The target is rubrerythrin from Lutispora.

Target sequence: MNNNPQIEAKNLSILEDQLNYEALAVKKYRQAAQQCTNQELTTICNDAAAKHKAHFDQLLGYLNSHK

Starting nanobody, numbered sequentially along its chain: QVQLQESGGGLVQAGGSLRLSCAASGSSLRIEAMGWYRQAPGKEREFVAGISRGGSTEYADSVKGRFTISRDNAKNTVYLQMNSLKPEDTAVYYCAVIILAGYEYDLSDENDYLYWGQGTQVTVSS

This is the structural model for those sequences.
Amino acid sequence: MNNNPQIEAKNLSILEDQLNYEALAVKKYRQAAQQCTNQELTTICNDAAAKHKAHFDQLLGYLNSHK
Amino acid sequence: QVQLQESGGGLVQAGGSLRLSCAASGSSLRIEAMGWYRQAPGKEREFVAGISRGGSTEYADSVKGRFTISRDNAKNTVYLQMNSLKPEDTAVYYCAVIILAGYEYDLSDENDYLYWGQGTQVTVSS
Repeated sequence: MNNNPQIEAKNLSILEDQLNYEALAVKKYRQAAQQCTNQELTTICNDAAAKHKAHFDQLLGYLNSHK
Repeated sequence: QVQLQESGGGLVQAGGSLRLSCAASGSSLRIEAMGWYRQAPGKEREFVAGISRGGSTEYADSVKGRFTISRDNAKNTVYLQMNSLKPEDTAVYYCAVIILAGYEYDLSDENDYLYWGQGTQVTVSS
């Protein structure tokens, strides 16, 4: 059971915007990694995608626990 | 953490039918799109079908007319009705989801899908 306060509407809007930003970043870095011909750069892009996915998971977790 | 639970896979004769289901949990946000991908041994994973929250659908050419995707938005569940199955349809079928639509996405672009299931085996015997 969730005991956290509900998210204020303004902060909910900001959170949703950041969730969309993180999801887009994941997409873009995955696309970049697929297009790279340099192995080091491919690795950097895949690592960046993973970090943005982790950010997305964090933000979604906050939303899930405070709705 | 969104979790996807696939079911309905199995062994079926050529010409037969199967219905796959996938339930998504762990998101207080509405799921924008749900899709099915498949991977046969030695092949790349390929798009099968996708459906938006509004009901727009897209199908791979190889399954068009034989497969029908549908969803129950209240249950966050996607279904894939597979008719007239062929041995070529043998693969592991993966459910996947697109969470938000604040940017332009493509139902058939695997890079838009943030969460993926573990897959369910479909085997079509001749």

All structures and effects on binding below are computed, so they are plausible estimates rather than measurements.

## Variant 1

G102F+Y113I, in CDR3, ranks lower than the starting design, which remains the running best. Position 102 trades a backbone hydrogen bond to target N20 for packing, while 113 keeps its backbone bond to target R30. Hydrogen bonds to target Q31 and Q34 also disappear, so the added ring may not repay the lost polar contacts.

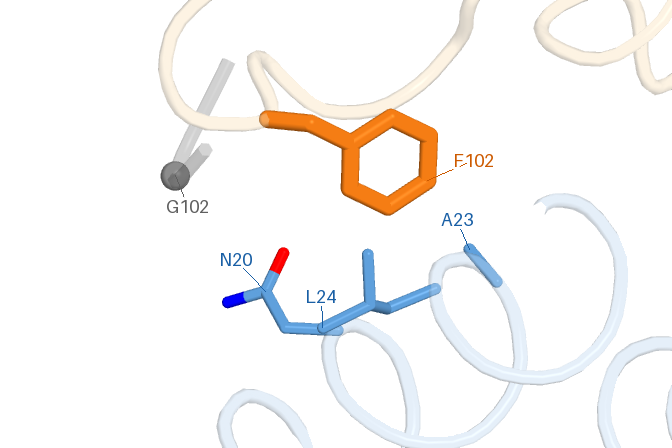
G102F by target N20, A23 and L24, with the old binder laid onto the new pose (old side chain gray, new orange, target blue). In every panel, a dashed line is a polar contact in that particular model; a bond that most other predictions lack is treated as absent in the text.

## Variant 2

Predicted affinity rises with I99M+L100N, and both CDR3 changes are carried forward. Methionine preserves the hydrophobic contact with target F56. N100 gives up leucine's contacts with target L19 and F56 but hydrogen-bonds to N20, as binder G102 stops doing so. Pairing two amides may suit this spot, though neither change is tested alone.

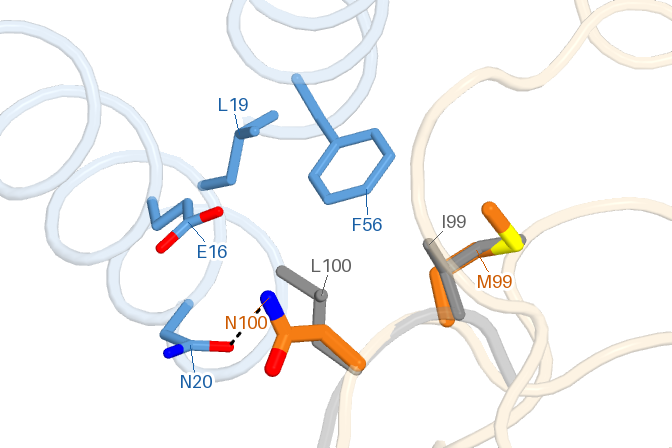
I99M+L100N with target E16, L19, N20 and F56.

## Variant 3

S28P+L29N, in CDR1, is computed to be strongly unfavorable. Serine's hydrogen bonds to target N64 and leucine's packing against target L19 and L63 vanish, and the pose shifts. Proline lacks both a hydroxyl and a backbone NH, and asparagine is a poor partner for leucines, so either could dislodge the loop.

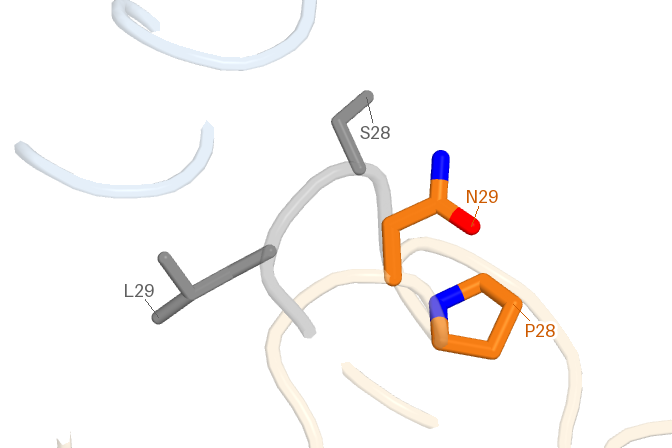
S28P+L29N, with the old binder laid onto the new pose.

## Variant 4

With Y105D+D109W in CDR3, predicted binding is reduced. Both old residues graze target K27, and neither replacement holds a contact. Binder E104 exchanges its backbone bond to K27 for a salt bridge, and binder Y103 leaves target A23 and L24, suggesting an indirect cost within the loop.

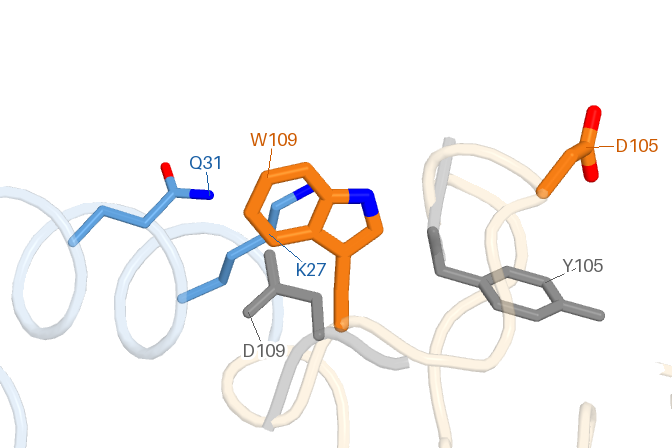
Y105D+D109W with target K27 and Q31.

## Variant 5

D109N+Y115Q, in CDR3, ranks far lower. Binder D109 only skims the target, whereas Y115 lies against target K53, F56 and D57 and hydrogen-bonds to D57. Losing that aromatic surface is a plausible cause, but the variant cannot be placed reliably, so its contacts are unknown.

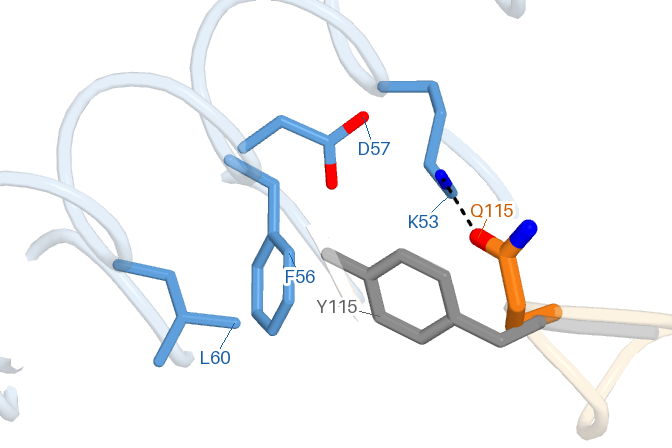
Y115Q with target K53, F56, D57 and L60.

## Variant 6

With L29I+A101S, predicted binding is greatly improved, and this becomes the running best. In CDR1, position 29 keeps target L19 and exchanges L63 for L60. In CDR3, S101 makes a backbone hydrogen bond to target N20 where alanine had no lasting contact. Isoleucine's branching may fit the leucine patch better, and serine may settle the loop's backbone.

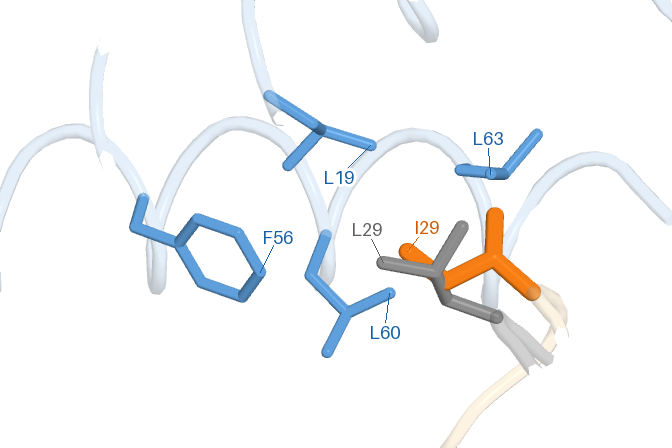
L29I with target L19, F56, L60 and L63.

## Variant 7

Predicted affinity falls sharply with I29L+N100L, which restores two starting residues. Binder L29 adds target L63 to its contacts, and L100 rests against target A23 and L24, but binder N111 and L114 lose packing with target K27 and A23, respectively. Extra hydrophobic contact need not mean a better fit.

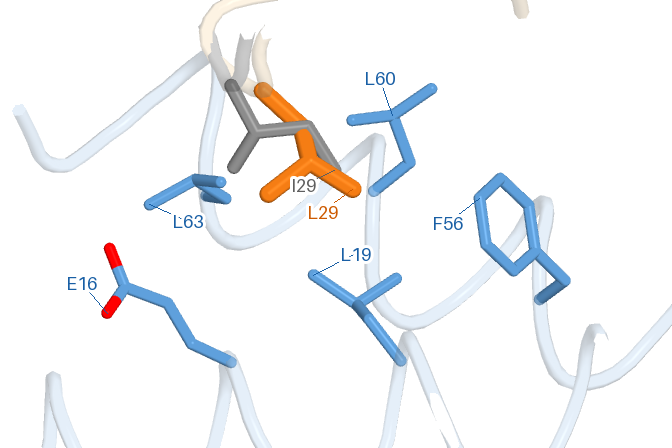
I29L with target E16, L19, F56, L60 and L63.

## Variant 8

G26A+Y105K is predicted to diminish binding greatly. In CDR1, position 26 loses its backbone bond to target N64, perhaps because it needs glycine's flexibility. In CDR3, K105 finds no stable partner, and the loop's backbone bonds to target N20 and K27 are lost.

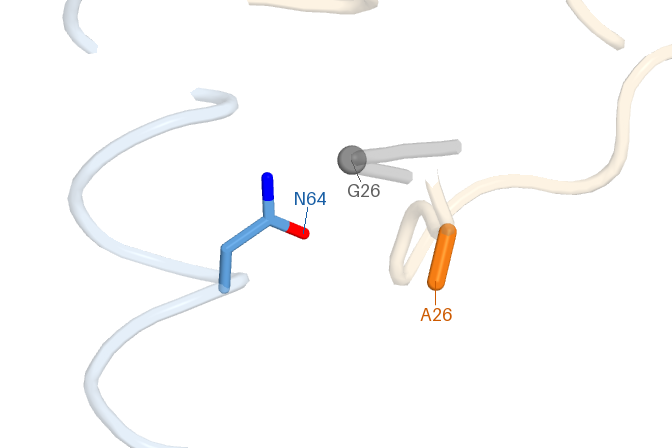
G26A with target N64.

## Variant 9

The CDR3 pair E110K+Y113V ranks far below the running best. V113 retains the backbone bond to target R30 and position 110 stays peripheral, but binder D109 loses its bond to target Q31. Lysine may be repelled by R30, or tyrosine may support the loop's shape; the contacts do not settle this.

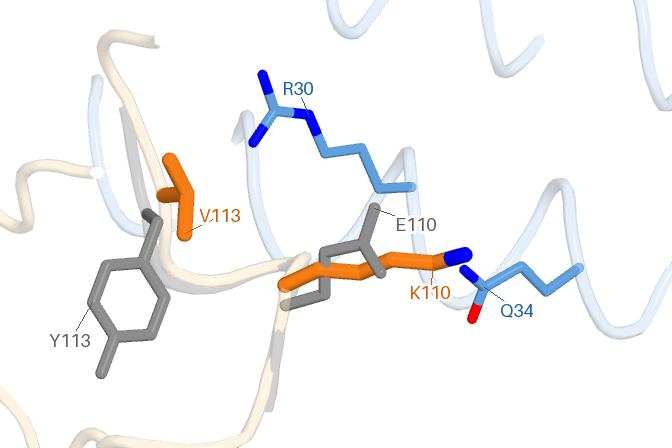
E110K+Y113V with target R30 and Q34.

## Variant 10

S27R+L114Y is computed to be highly unfavorable. S27 in CDR1 lies at the interface's margin, while L114 in CDR3 nestles among target A23, V26, K53 and F56. Tyrosine may be too large for that space, although no trustworthy pose emerges to confirm it.

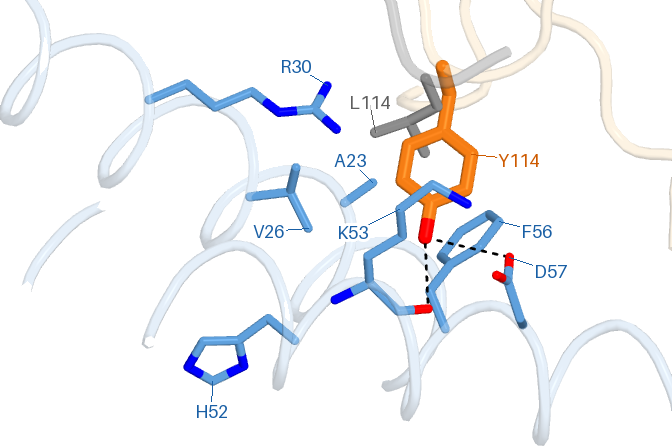
L114Y with target A23, V26, R30, H52, K53, F56 and D57.

## Variant 11

Predicted binding is much reduced by S28I+G102N. In CDR1, I28 touches target L63, N64 and K67 but makes neither of serine's hydrogen bonds to N64. In CDR3, N102 gains packing against target N20. The added contact seems a poor substitute for satisfying the N64 amide.

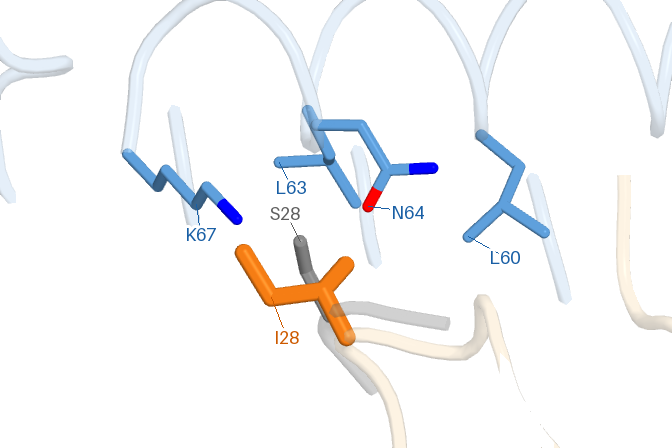
S28I with target L60, L63, N64 and K67.

## Variant 12

With D109W+N111E in CDR3, predicted affinity falls steeply. In the running best, D109 hydrogen-bonds to target Q31, and N111 sits against target K27, R30 and Q31 while bonding to R30 and Q34. A bulky ring and a longer, charged side chain may disrupt this network, but the new pose is too uncertain to tell.

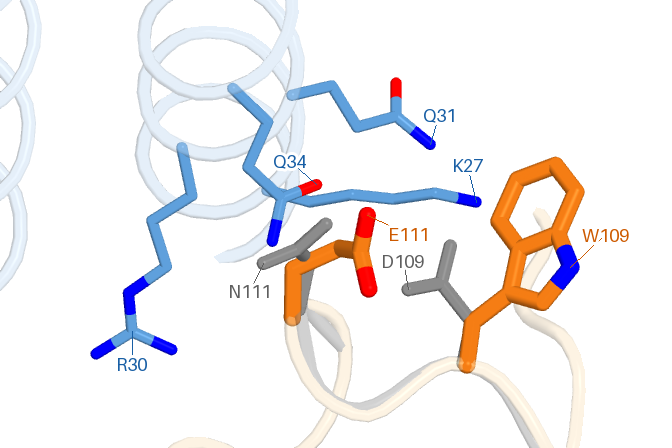
D109W+N111E laid onto the earlier design's pose, with target K27, R30, Q31 and Q34.

## Variant 13

N111T+Y115N, also in CDR3, ranks much lower. Threonine preserves the packing at 111 but not the hydrogen bonds to target R30 and Q34. N115 merely brushes target K53, losing tyrosine's contact with F56 and its bond to D57. Both replacements may lack the necessary reach.

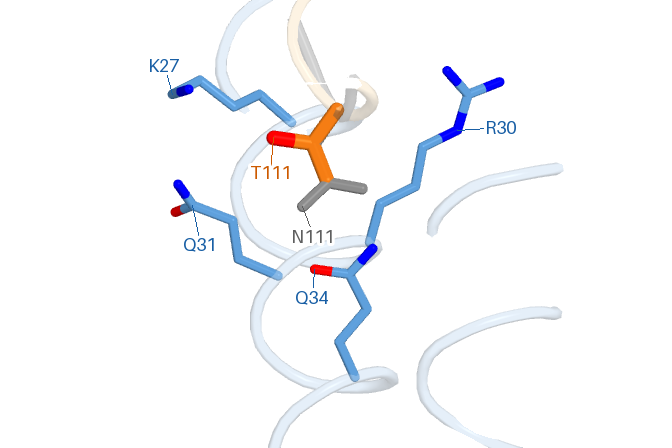
N111T with target K27, R30, Q31 and Q34.

## Variant 14

S28T+N111G is predicted to diminish binding substantially. Threonine keeps a hydroxyl in CDR1 and reproduces serine's contacts with target N64. Glycine in CDR3 retains only the backbone bond to target R30, and the loop's bonds to target N20 and Q31 also go. The missing asparagine side chain is the likelier cause.

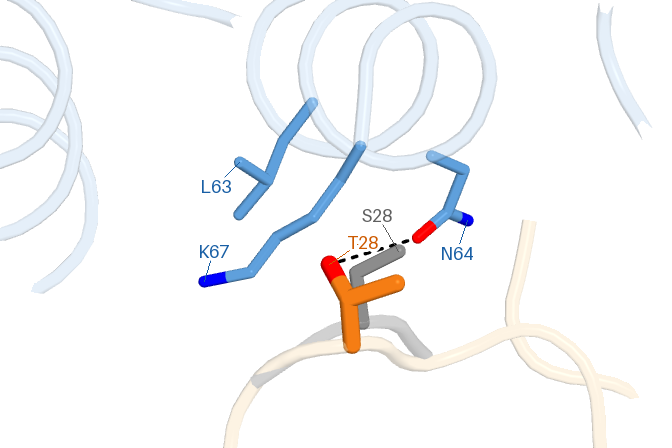
S28T with target L63, N64 and K67.

## Variant 15

In CDR3, S101A+N111S is computed to be very unfavorable. A101 loses the backbone bond to target N20. S111 still meets target K27 and R30 but no longer bonds to R30 or Q34. The loop thus appears loosened at two separate places along the same target helix.

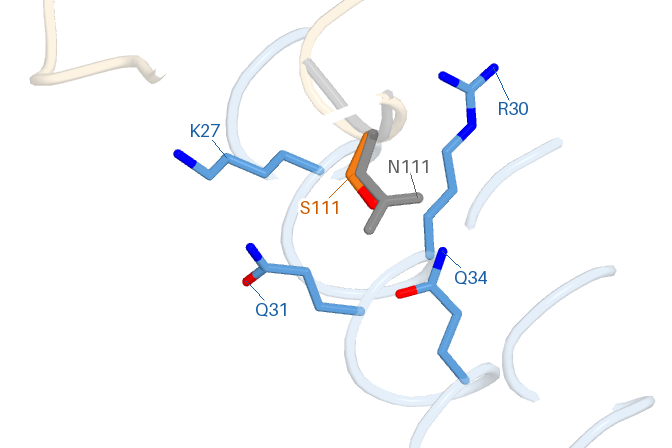
N111S with target K27, R30, Q31 and Q34.

## Variant 16

Predicted affinity falls a long way with N100R+D112L in CDR3. Leucine cannot form aspartate's salt bridge with target K27 and instead lies against target N20 in a different pose, while R100 has no consistent partner. The lost charge pair may have helped to orient the binder.

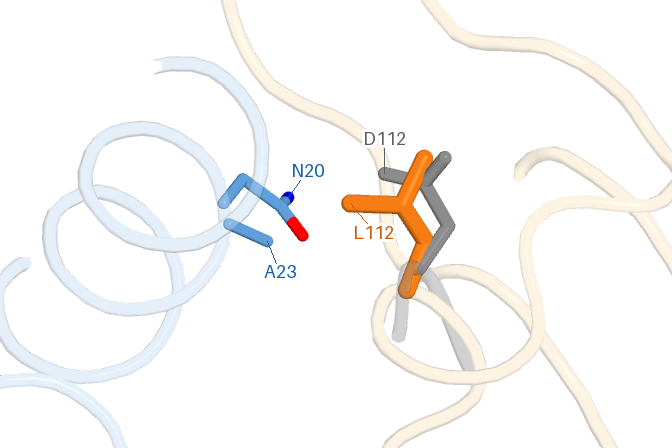
D112L with target N20 and A23, the old binder laid onto the new pose.

## Variant 17

I29L+Y105D ranks far lower. In CDR1, leucine keeps target L19 but contacts F56 in place of L60. In CDR3, D105 does not engage target K27 despite its opposite charge, and binder E104 loses its backbone bond there. That bond disappears in every variant replacing Y105, so the tyrosine may brace the loop.

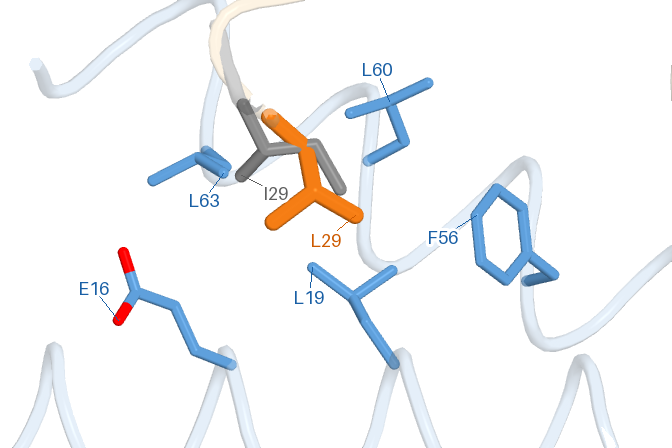
I29L with target E16, L19, F56, L60 and L63.

## Variant 18

With N100L+N111S in CDR3, predicted binding is strongly reduced. L100 gains hydrophobic contact with target A23 and L24, while S111 keeps only packing against target R30. Whatever the leucine offers, it apparently cannot offset the lost hydrogen bonds at 111.

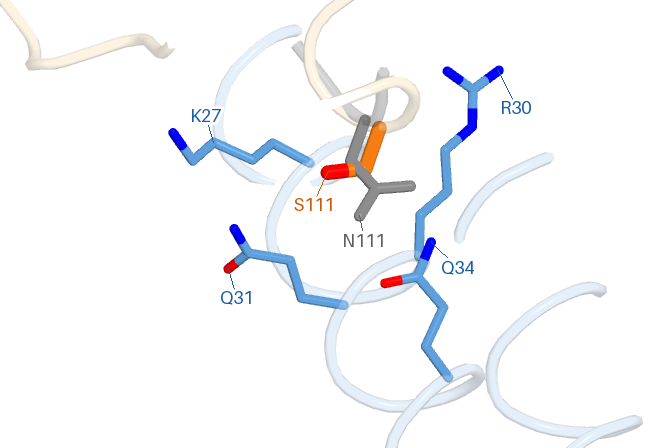
N111S with target K27, R30, Q31 and Q34.

## Variant 19

I29V+M99R is predicted to diminish binding severely. The smaller valine loses target L19 and L60, and CDR1's hydrogen bonds to target N64 disappear. In CDR3, R99 leaves target F56 for a salt bridge with E16 and a backbone bond to N20. These polar gains seem too little to replace the hydrophobic contacts and CDR1's hold.

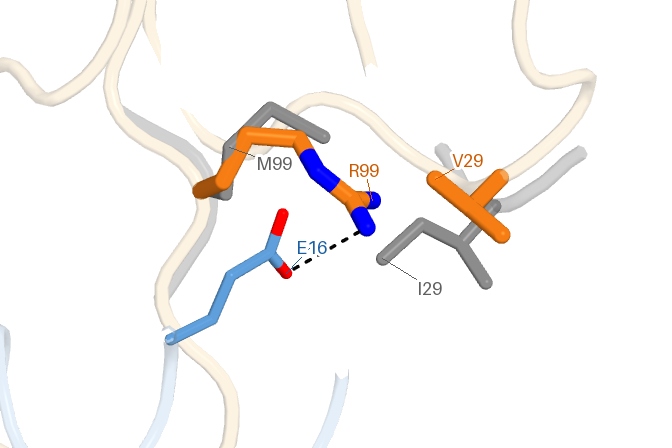
I29V+M99R with target E16, the old binder laid onto the new pose.

## The resulting design

The overall best is variant 6, which carries L29I+I99M+L100N+A101S. It ranks far higher than the start, and its interface is predicted with confidence.

Final sequence: QVQLQESGGGLVQAGGSLRLSCAASGSSIRIEAMGWYRQAPGKEREFVAGISRGGSTEYADSVKGRFTISRDNAKNTVYLQMNSLKPEDTAVYYCAVIMNSGYEYDLSDENDYLYWGQGTQVTVSS

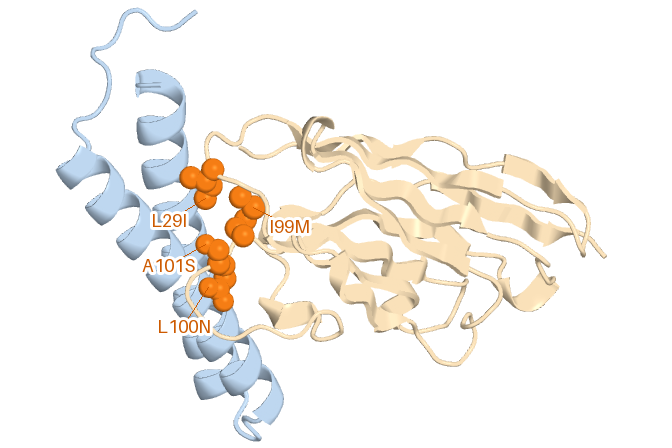
The final complex, with the target pale blue, the binder pale orange and side chains that differ from the start as orange spheres.

## What this target wants

Because the changes come in pairs, preferences at single positions are inferences. In CDR1, the predictions favor glycine at 26 and a small hydroxyl side chain at 28 for hydrogen bonding to target N64, with isoleucine at 29 against target L19 and L60.

In CDR3, they favor hydrophobic side chains around target F56: methionine at 99, leucine at 114 and tyrosine at 115, which also bonds to target D57. Polar residues complete the interface, with N100 and S101 near target N20, an acidic D112 paired with target K27, and N111 bonding to target R30 and Q34.

The predictions argue against replacing binder N111, enlarging L114, shrinking I29 or Y115, and exchanging hydrogen bonds or the salt bridge for hydrophobic bulk. Even lightly contacting residues such as binder Y105 deserve caution, since they may hold their neighbors in place.